Biochemist: The target is a DUF3168 domain-containing protein from Betaproteobacteria: MINVYPSLVTLRDLLAAVPGVNTCKIGLEANMTPGDYPMVRIVPSRVSPATDAPLGPRLCECLIYFGQPVHEFTAGMEALYAEIFEMELALIDALPRGGPVVARWVETITDEDRVDAYKLMALRVEVMG

The starting design is a 64-residue minibinder: MTEEEREDARKIAEAYRDFFRKANEDYEDRLELIANASELIGNQYGDEEFAKVVKEIAEELMKQ

Here is the predicted structure of the unmutated complex.
């Protein structure tokens, strides 16, 4: 059975290189600080067979959390939404379409309009590896 | 190679074909798509005879 973890490591390294990303890791930490932002966190949510053949590839579904710091909120909500949707597109564009790993964007999951210390969104992606 | 192994290679090639089509729905260059799929298959299975058969079937399926 193919190990999916090396594919997640490759994905982490690719997303860490996106301009504006401060920290990028696999998994969520128990307690994050403002210094971690802008952040990316890759959370595998499901691993399933892509075929019933015994040596077949596996599909790894991930939630890729990303967020912006609260101090940029002082420019207003429209500026915050502009920044996080720019980050959203930059992360989607960085998803590998070939090479040692391929990742497919499925959807972006947004919070309802709630003001917190951070604005968080998630990409739902499928990783073949 | 056994007939069972050939059937497995076909199923694997079909899974890669299906995923690459979804991952690259707006992709304009079919030859580049085929090359990308062959690279991924090689990374997963190496250069063994089985990997070669999977690549050959996947390339043929993706030309359709």
């Amino acid at each position: 059975m193919i190990n999916v973890y090396p594919s997640l490591v490759t994905l982490r390294d690719l997303l860490a290189a996106v301009p504006g990303v401060n920290t990028c890791k696999i998994g969520l930490e128990a307690n994050m600080t403002p210094g971690d932002y802008p952040m990316v966190r890759i959370v595998p949510s499901r691993v399933s067979p892509a075929t019933d053949a015994p040596l077949g590839p596996r599909l790894c579904e991930c939630l890729i959390y990303f967020g912006q710091p609260v101090h940029e909120f002082t420019a207003g909500m429209e500026a915050l939404y502009a920044e996080i949707f720019e980050m959203e597109l930059a992360l989607i564009d960085a998803l590998p379409r070939g090479g040692p790993v391929v990742a497919r964007w499925v959807e972006t999951i947004t919070d309802e309009d709630r003001v917190d210390a951070y604005k968080l969104m998630a990409l739902r992606v499928e990783v073949m590896g | 190679m056994t007939e069972e192994e050939r059937e497995d290679a076909r199923k694997i090639a079909e899974a890669y074909r299906d995923f690459f089509r979804k991952a690259n729905e707006d992709y304009e260059d079919r030859l580049e798509l085929i090359a990308n799929a062959s690279e991924l298959i090689g990374n997963q299975y190496g250069d063994e005879e089985f990997a070669k058969v999977v690549k050959e079937i996947a390339e043929e399926l993706m030309k359709q």

Where do they meet?

Structural biologist: The binder's first helix lies along the target's A50–P57 loop and a strand surface including L59, V102, R104 and M128. Its second helix meets the target's R97–P100 loop and chain ends. Every structure and change in binding here is predicted rather than measured.

Biochemist: What do the swaps Y16I, N24L, N36R and Y45F do together?

Structural biologist: Predicted binding is reduced, and no reliable complex emerges. Originally, binder Y16 rests on target P57 and M128, N24 grazes R97, N36 touches G98, and Y45 hydrogen-bonds to L55's backbone. Any of the swaps could be responsible.

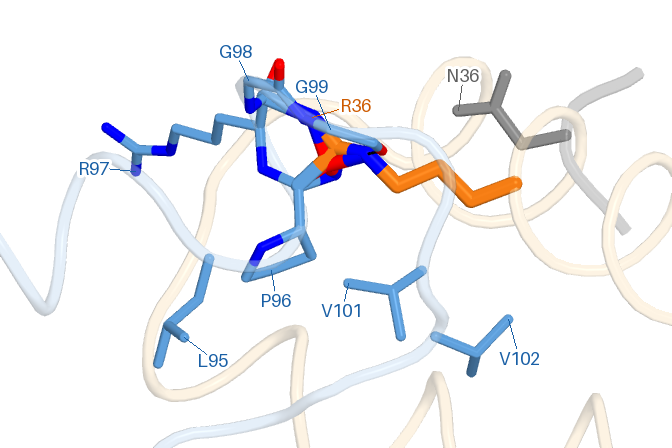
N36R near target R97–G99, with the old side chain gray, the new one orange and target residues blue. In every panel, a dashed line is a polar contact in that particular model; the text counts only contacts that most of the models share.

Biochemist: And F50A, in the third helix?

Structural biologist: It sharply reduces predicted binding, leaving the placement uncertain. The binder's F50 ring covers target L55, and alanine is probably too short to replace that hydrophobic contact.

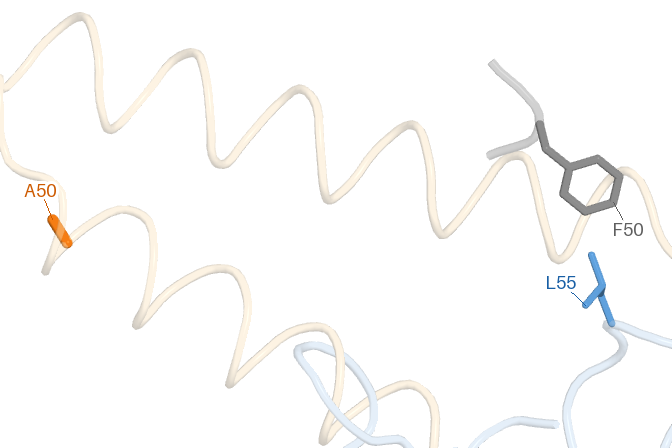
F50A laid onto the earlier pose, beside target L55.

Biochemist: What about L33A, in the second helix?

Structural biologist: Predicted binding is greatly improved, so this becomes the working design. Binder L33 has no stable target contact, whereas A33 sits against target G98 and makes a backbone-to-backbone hydrogen bond with it. Binder N24 and N36 also gain hydrogen bonds to that loop. Removing bulk seems to let the helix approach more closely.

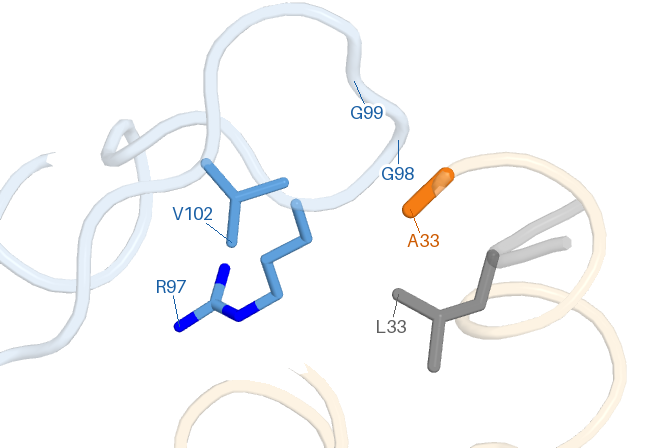
L33A by target R97–G99 and V102, with the old binder laid onto the new pose.

Biochemist: Suppose we add N36F.

Structural biologist: Predicted binding is much reduced. Binder N36 hydrogen-bonds to the backbone of target G98 and G99. Phenylalanine still touches G99 and P100, but its ring cannot supply those bonds, which may explain the cost.

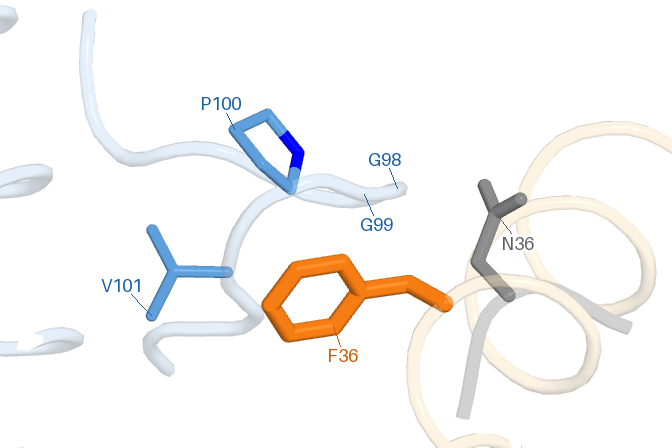
N36F beside target G98–V101.

Biochemist: How does a mutant with Y16F, F19S, A33Q and Y45L fare?

Structural biologist: Predicted binding is severely reduced, with no dependable pose. Binder F19 normally spans target L59, V102, R104, E126 and M128, far more than serine could cover. But the contacts of Y16, A33 and Y45 are also at stake, so the cause stays open.

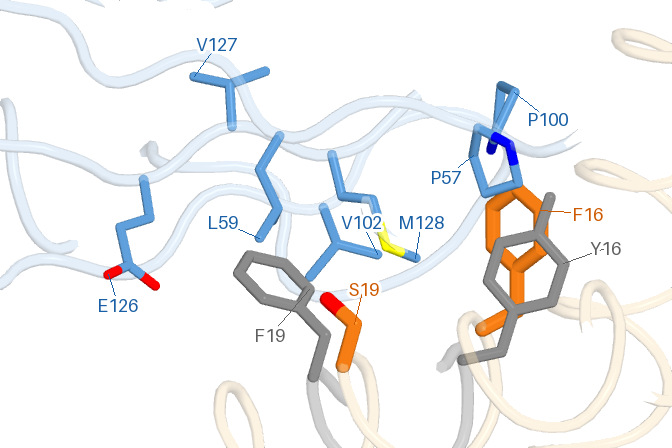
F19S and Y16F near target P57, L59, V102 and M128.

Biochemist: And I12L, in the first helix?

Structural biologist: That reduces predicted binding. Binder I12 touches target A53, L55, G56 and P57, while leucine keeps only L55 and G56. The two are equal in size, so shape appears to matter along this loop.

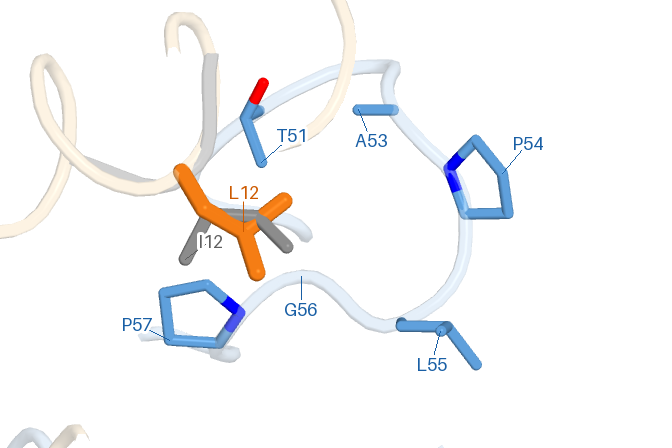
I12L against target A53–P57.

Biochemist: What happens with N24S, in the loop after that helix?

Structural biologist: Predicted binding is improved, and we keep the swap. Serine stays against target R97, though it loses asparagine's hydrogen bond to that backbone. Meanwhile binder D29 reaches R97 and G98, and F19 reaches V127. A small repositioning may be worth more than the lost bond.

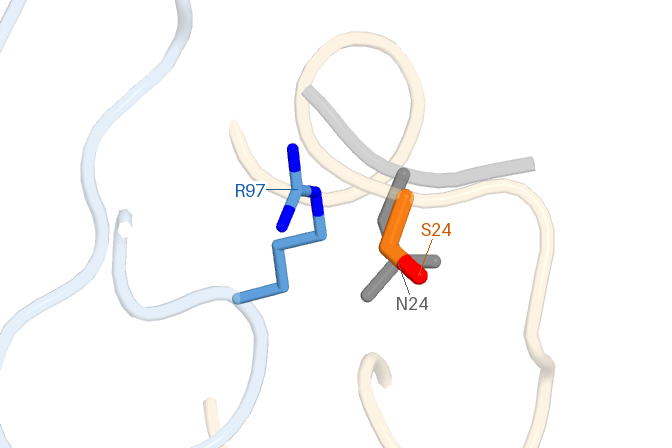
N24S beside target R97.

Biochemist: What does N36F do in this background?

Structural biologist: Predicted binding is reduced. The binder gives up N36's hydrogen bond to the backbone of target G99, and the ring lies against P100 and V101. New bonds from binder Q44 and Y45 apparently don't compensate.

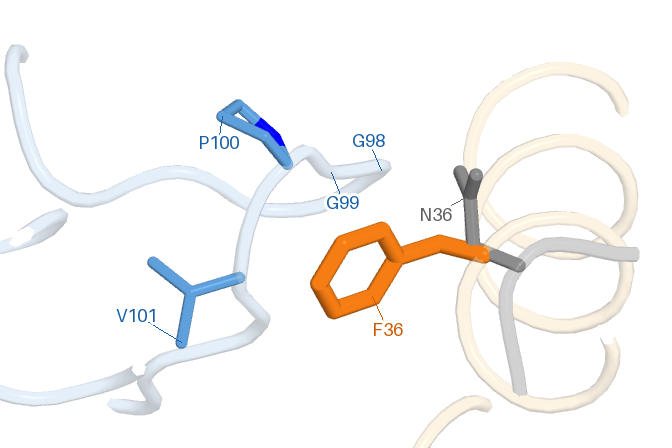
N36F near target G99, P100 and V101.

Biochemist: Take A23G, S24G, E32K and Y45L together.

Structural biologist: This mutant reduces predicted binding. Binder G23 barely reaches the target, and G24 loses serine's contact with target R97. K32 keeps the contact with G98, while L45 holds L55 and adds I2. The glycines may loosen the end of the first helix, but no swap is isolated.

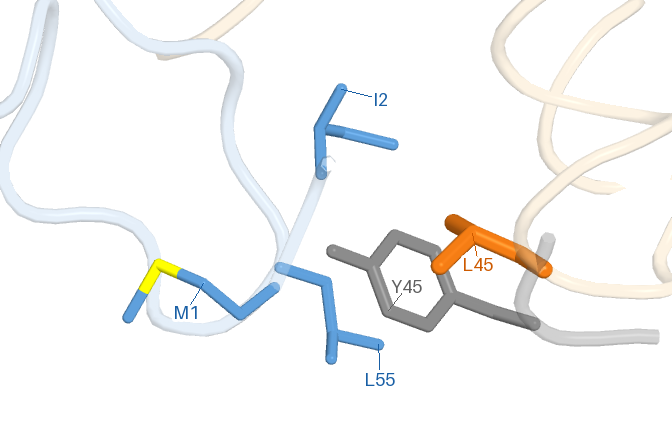
Y45L near target M1, I2 and L55.

Biochemist: What about A33S?

Structural biologist: Predicted binding is essentially unchanged, and the working design keeps alanine. Serine trades the contacts with target G98 for a hydrogen bond to G99's backbone. It seems small enough to fit.

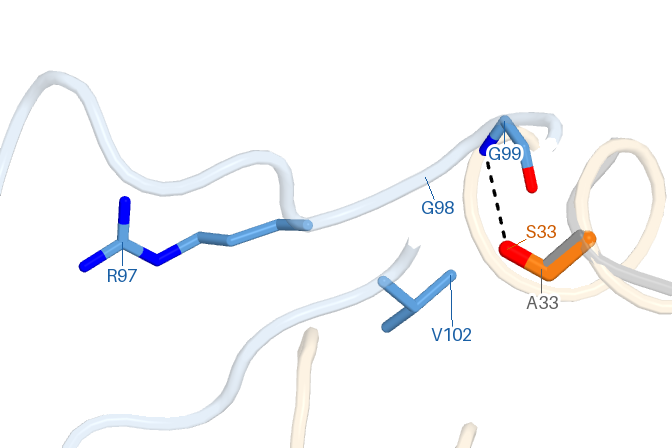
A33S beside target G98 and G99.

Biochemist: And F20L, in the first helix?

Structural biologist: Here predicted binding is reduced. Either side chain touches target V102, but with leucine, binder A33 loses its hold on target G98. The ring may help seat the neighboring helix.

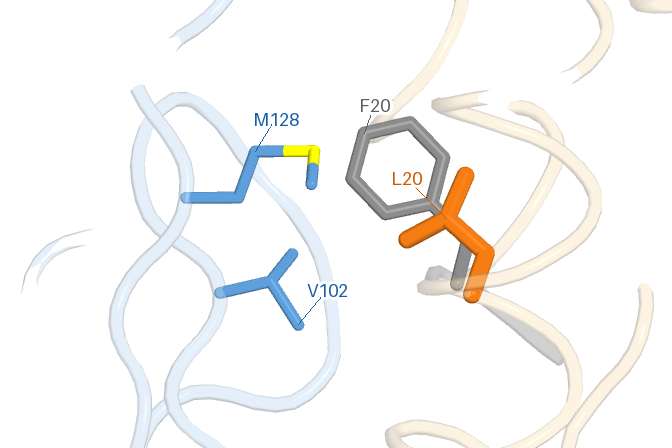
F20L near target V102 and M128.

Biochemist: What comes of combining I12F, Y27L, N36F and L40K?

Structural biologist: Predicted binding is improved, and all four carry forward. Binder F12 covers target A53, L55 and G56 and adds P57, which I12 no longer reaches in the preceding design. K40 replaces leucine's contact with target I2 by hydrogen bonds to the backbone of P100 and G129, a good match for lysine's amino group. Neither Y27 nor L27 steadily touches the target.

F36 rests on target G99 and P100, again without asparagine's hydrogen bond. Since N36F alone reduces predicted binding, the other swaps may offset or accommodate it, but none can take individual credit.

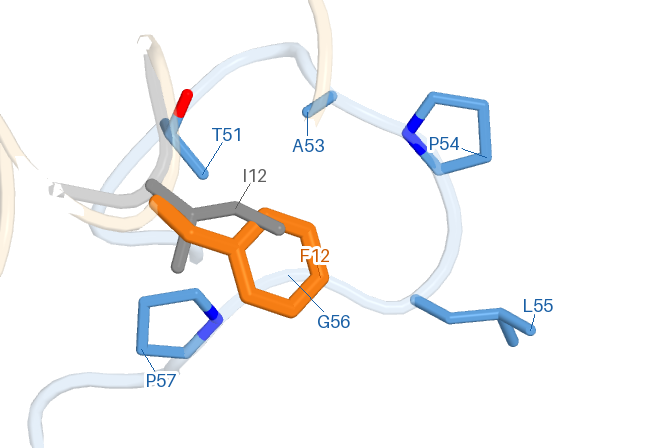
I12F against target A53, L55, G56 and P57.

Biochemist: How does A33Q do by itself?

Structural biologist: Predicted binding is greatly reduced. Binder A33 now only brushes target G98, G99 and V102. Glutamine touches V102 and hydrogen-bonds to R97's backbone, but binder S24 and D29 lose their contacts with that loop. The longer side chain probably pushes it away.

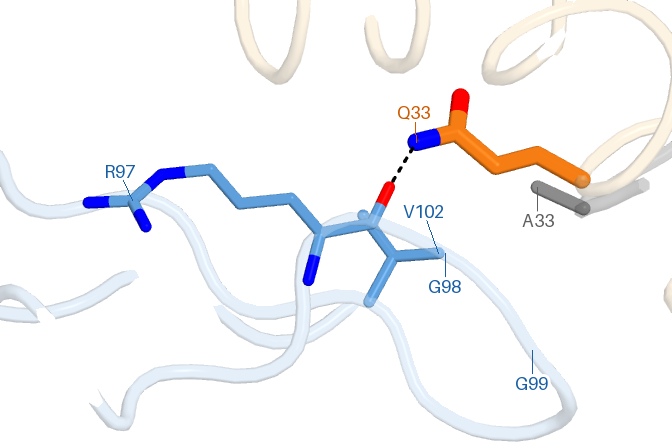
A33Q near target R97–G99 and V102.

Biochemist: And A15F, E32P, Y45F and G46D together?

Structural biologist: They strongly reduce predicted binding, and no trustworthy pose remains. Binder A15 sits against target A50, where a ring might crowd. Proline could distort the helix where E32 meets target G99, and F45 lacks a hydroxyl for bonding to L55. Binder G46 has no steady target contact. These effects can't be separated.

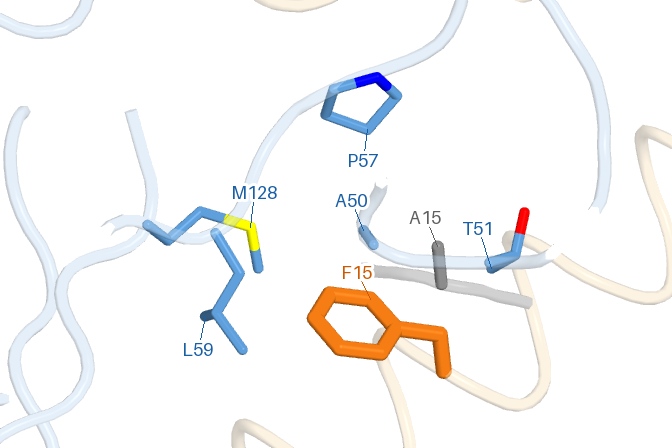
A15F near target A50 and T51.

Biochemist: What does A33V do?

Structural biologist: Predicted binding is heavily reduced, with no convincing complex. Even valine may be too bulky beside target G98, G99 and V102, and its branched shape suits a helix less well than alanine.

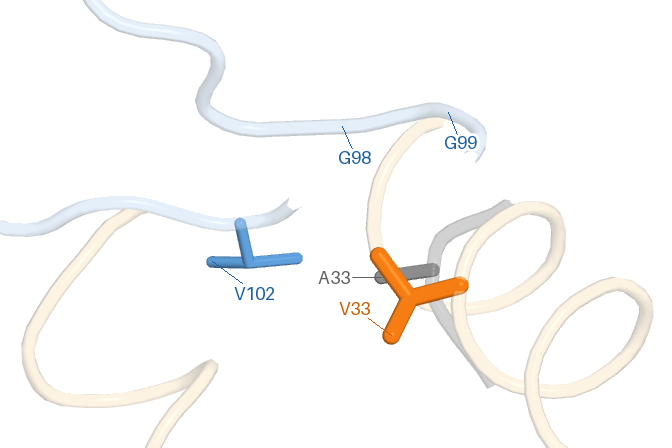
A33V beside target G98, G99 and V102.

Biochemist: And F19D?

Structural biologist: Predicted binding is drastically reduced, and the pose is unresolved. Binder F19 covers target L59, V102, R104 and E126–M128. Aspartate would remove that broad packing and put a negative charge near hydrophobic side chains and E126, both probably costly.

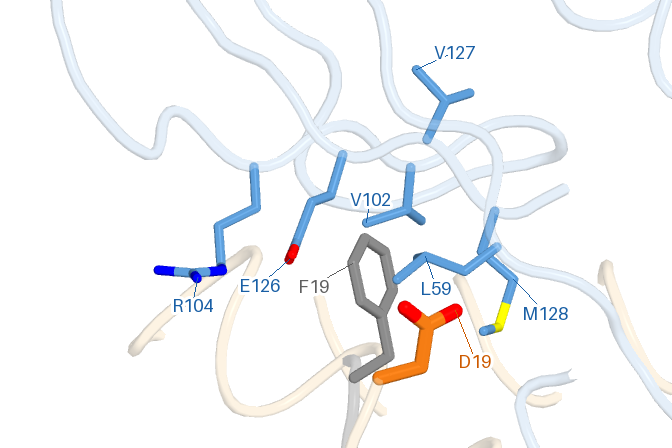
F19D laid onto the earlier pose, near target L59, V102, R104 and E126–M128.

Biochemist: Which design is best overall?

Structural biologist: The one carrying I12F, N24S, Y27L, L33A, N36F and L40K. Its predicted binding is greatly improved over the start, and its modelled interface is confident.

Its sequence is: MTEEEREDARKFAEAYRDFFRKASEDLEDRLEAIAFASEKIGNQYGDEEFAKVVKEIAEELMKQ

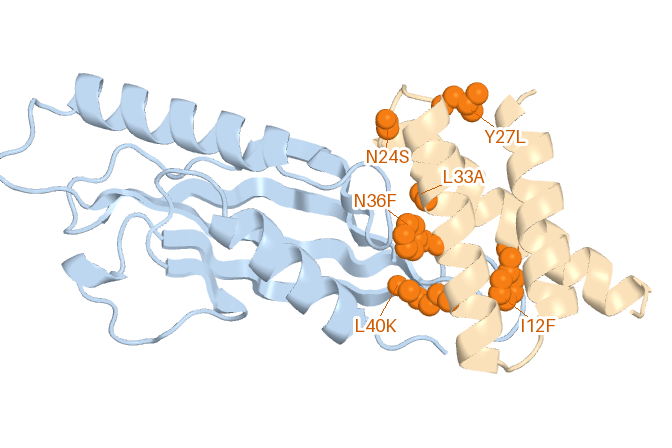
The final complex, with the target pale blue, the binder pale orange and changed side chains as orange spheres.

Biochemist: So what does this target want from a binder?

Structural biologist: The predictions favor aromatic rings at binder positions 19 and 20 over the target's strands around V102, and at 50, which starts out against target L55. Along the target's A53–P57 loop, binder position 12 does better with isoleucine than leucine, and carries phenylalanine in the best design. Binder Y16, Y45 and the K11 salt bridge to target D52 persist, though none is tested alone.

Facing the target's R97–P100 loop, the predictions favor small residues: alanine or serine at binder 33, and serine at 24. K40 supplies backbone hydrogen bonds, but its support, like that for F36, comes only from a combined mutant. Avoid bulk at 33, aspartate at 19, shrinking the rings at 20 or 50, and replacing N36 with phenylalanine on its own.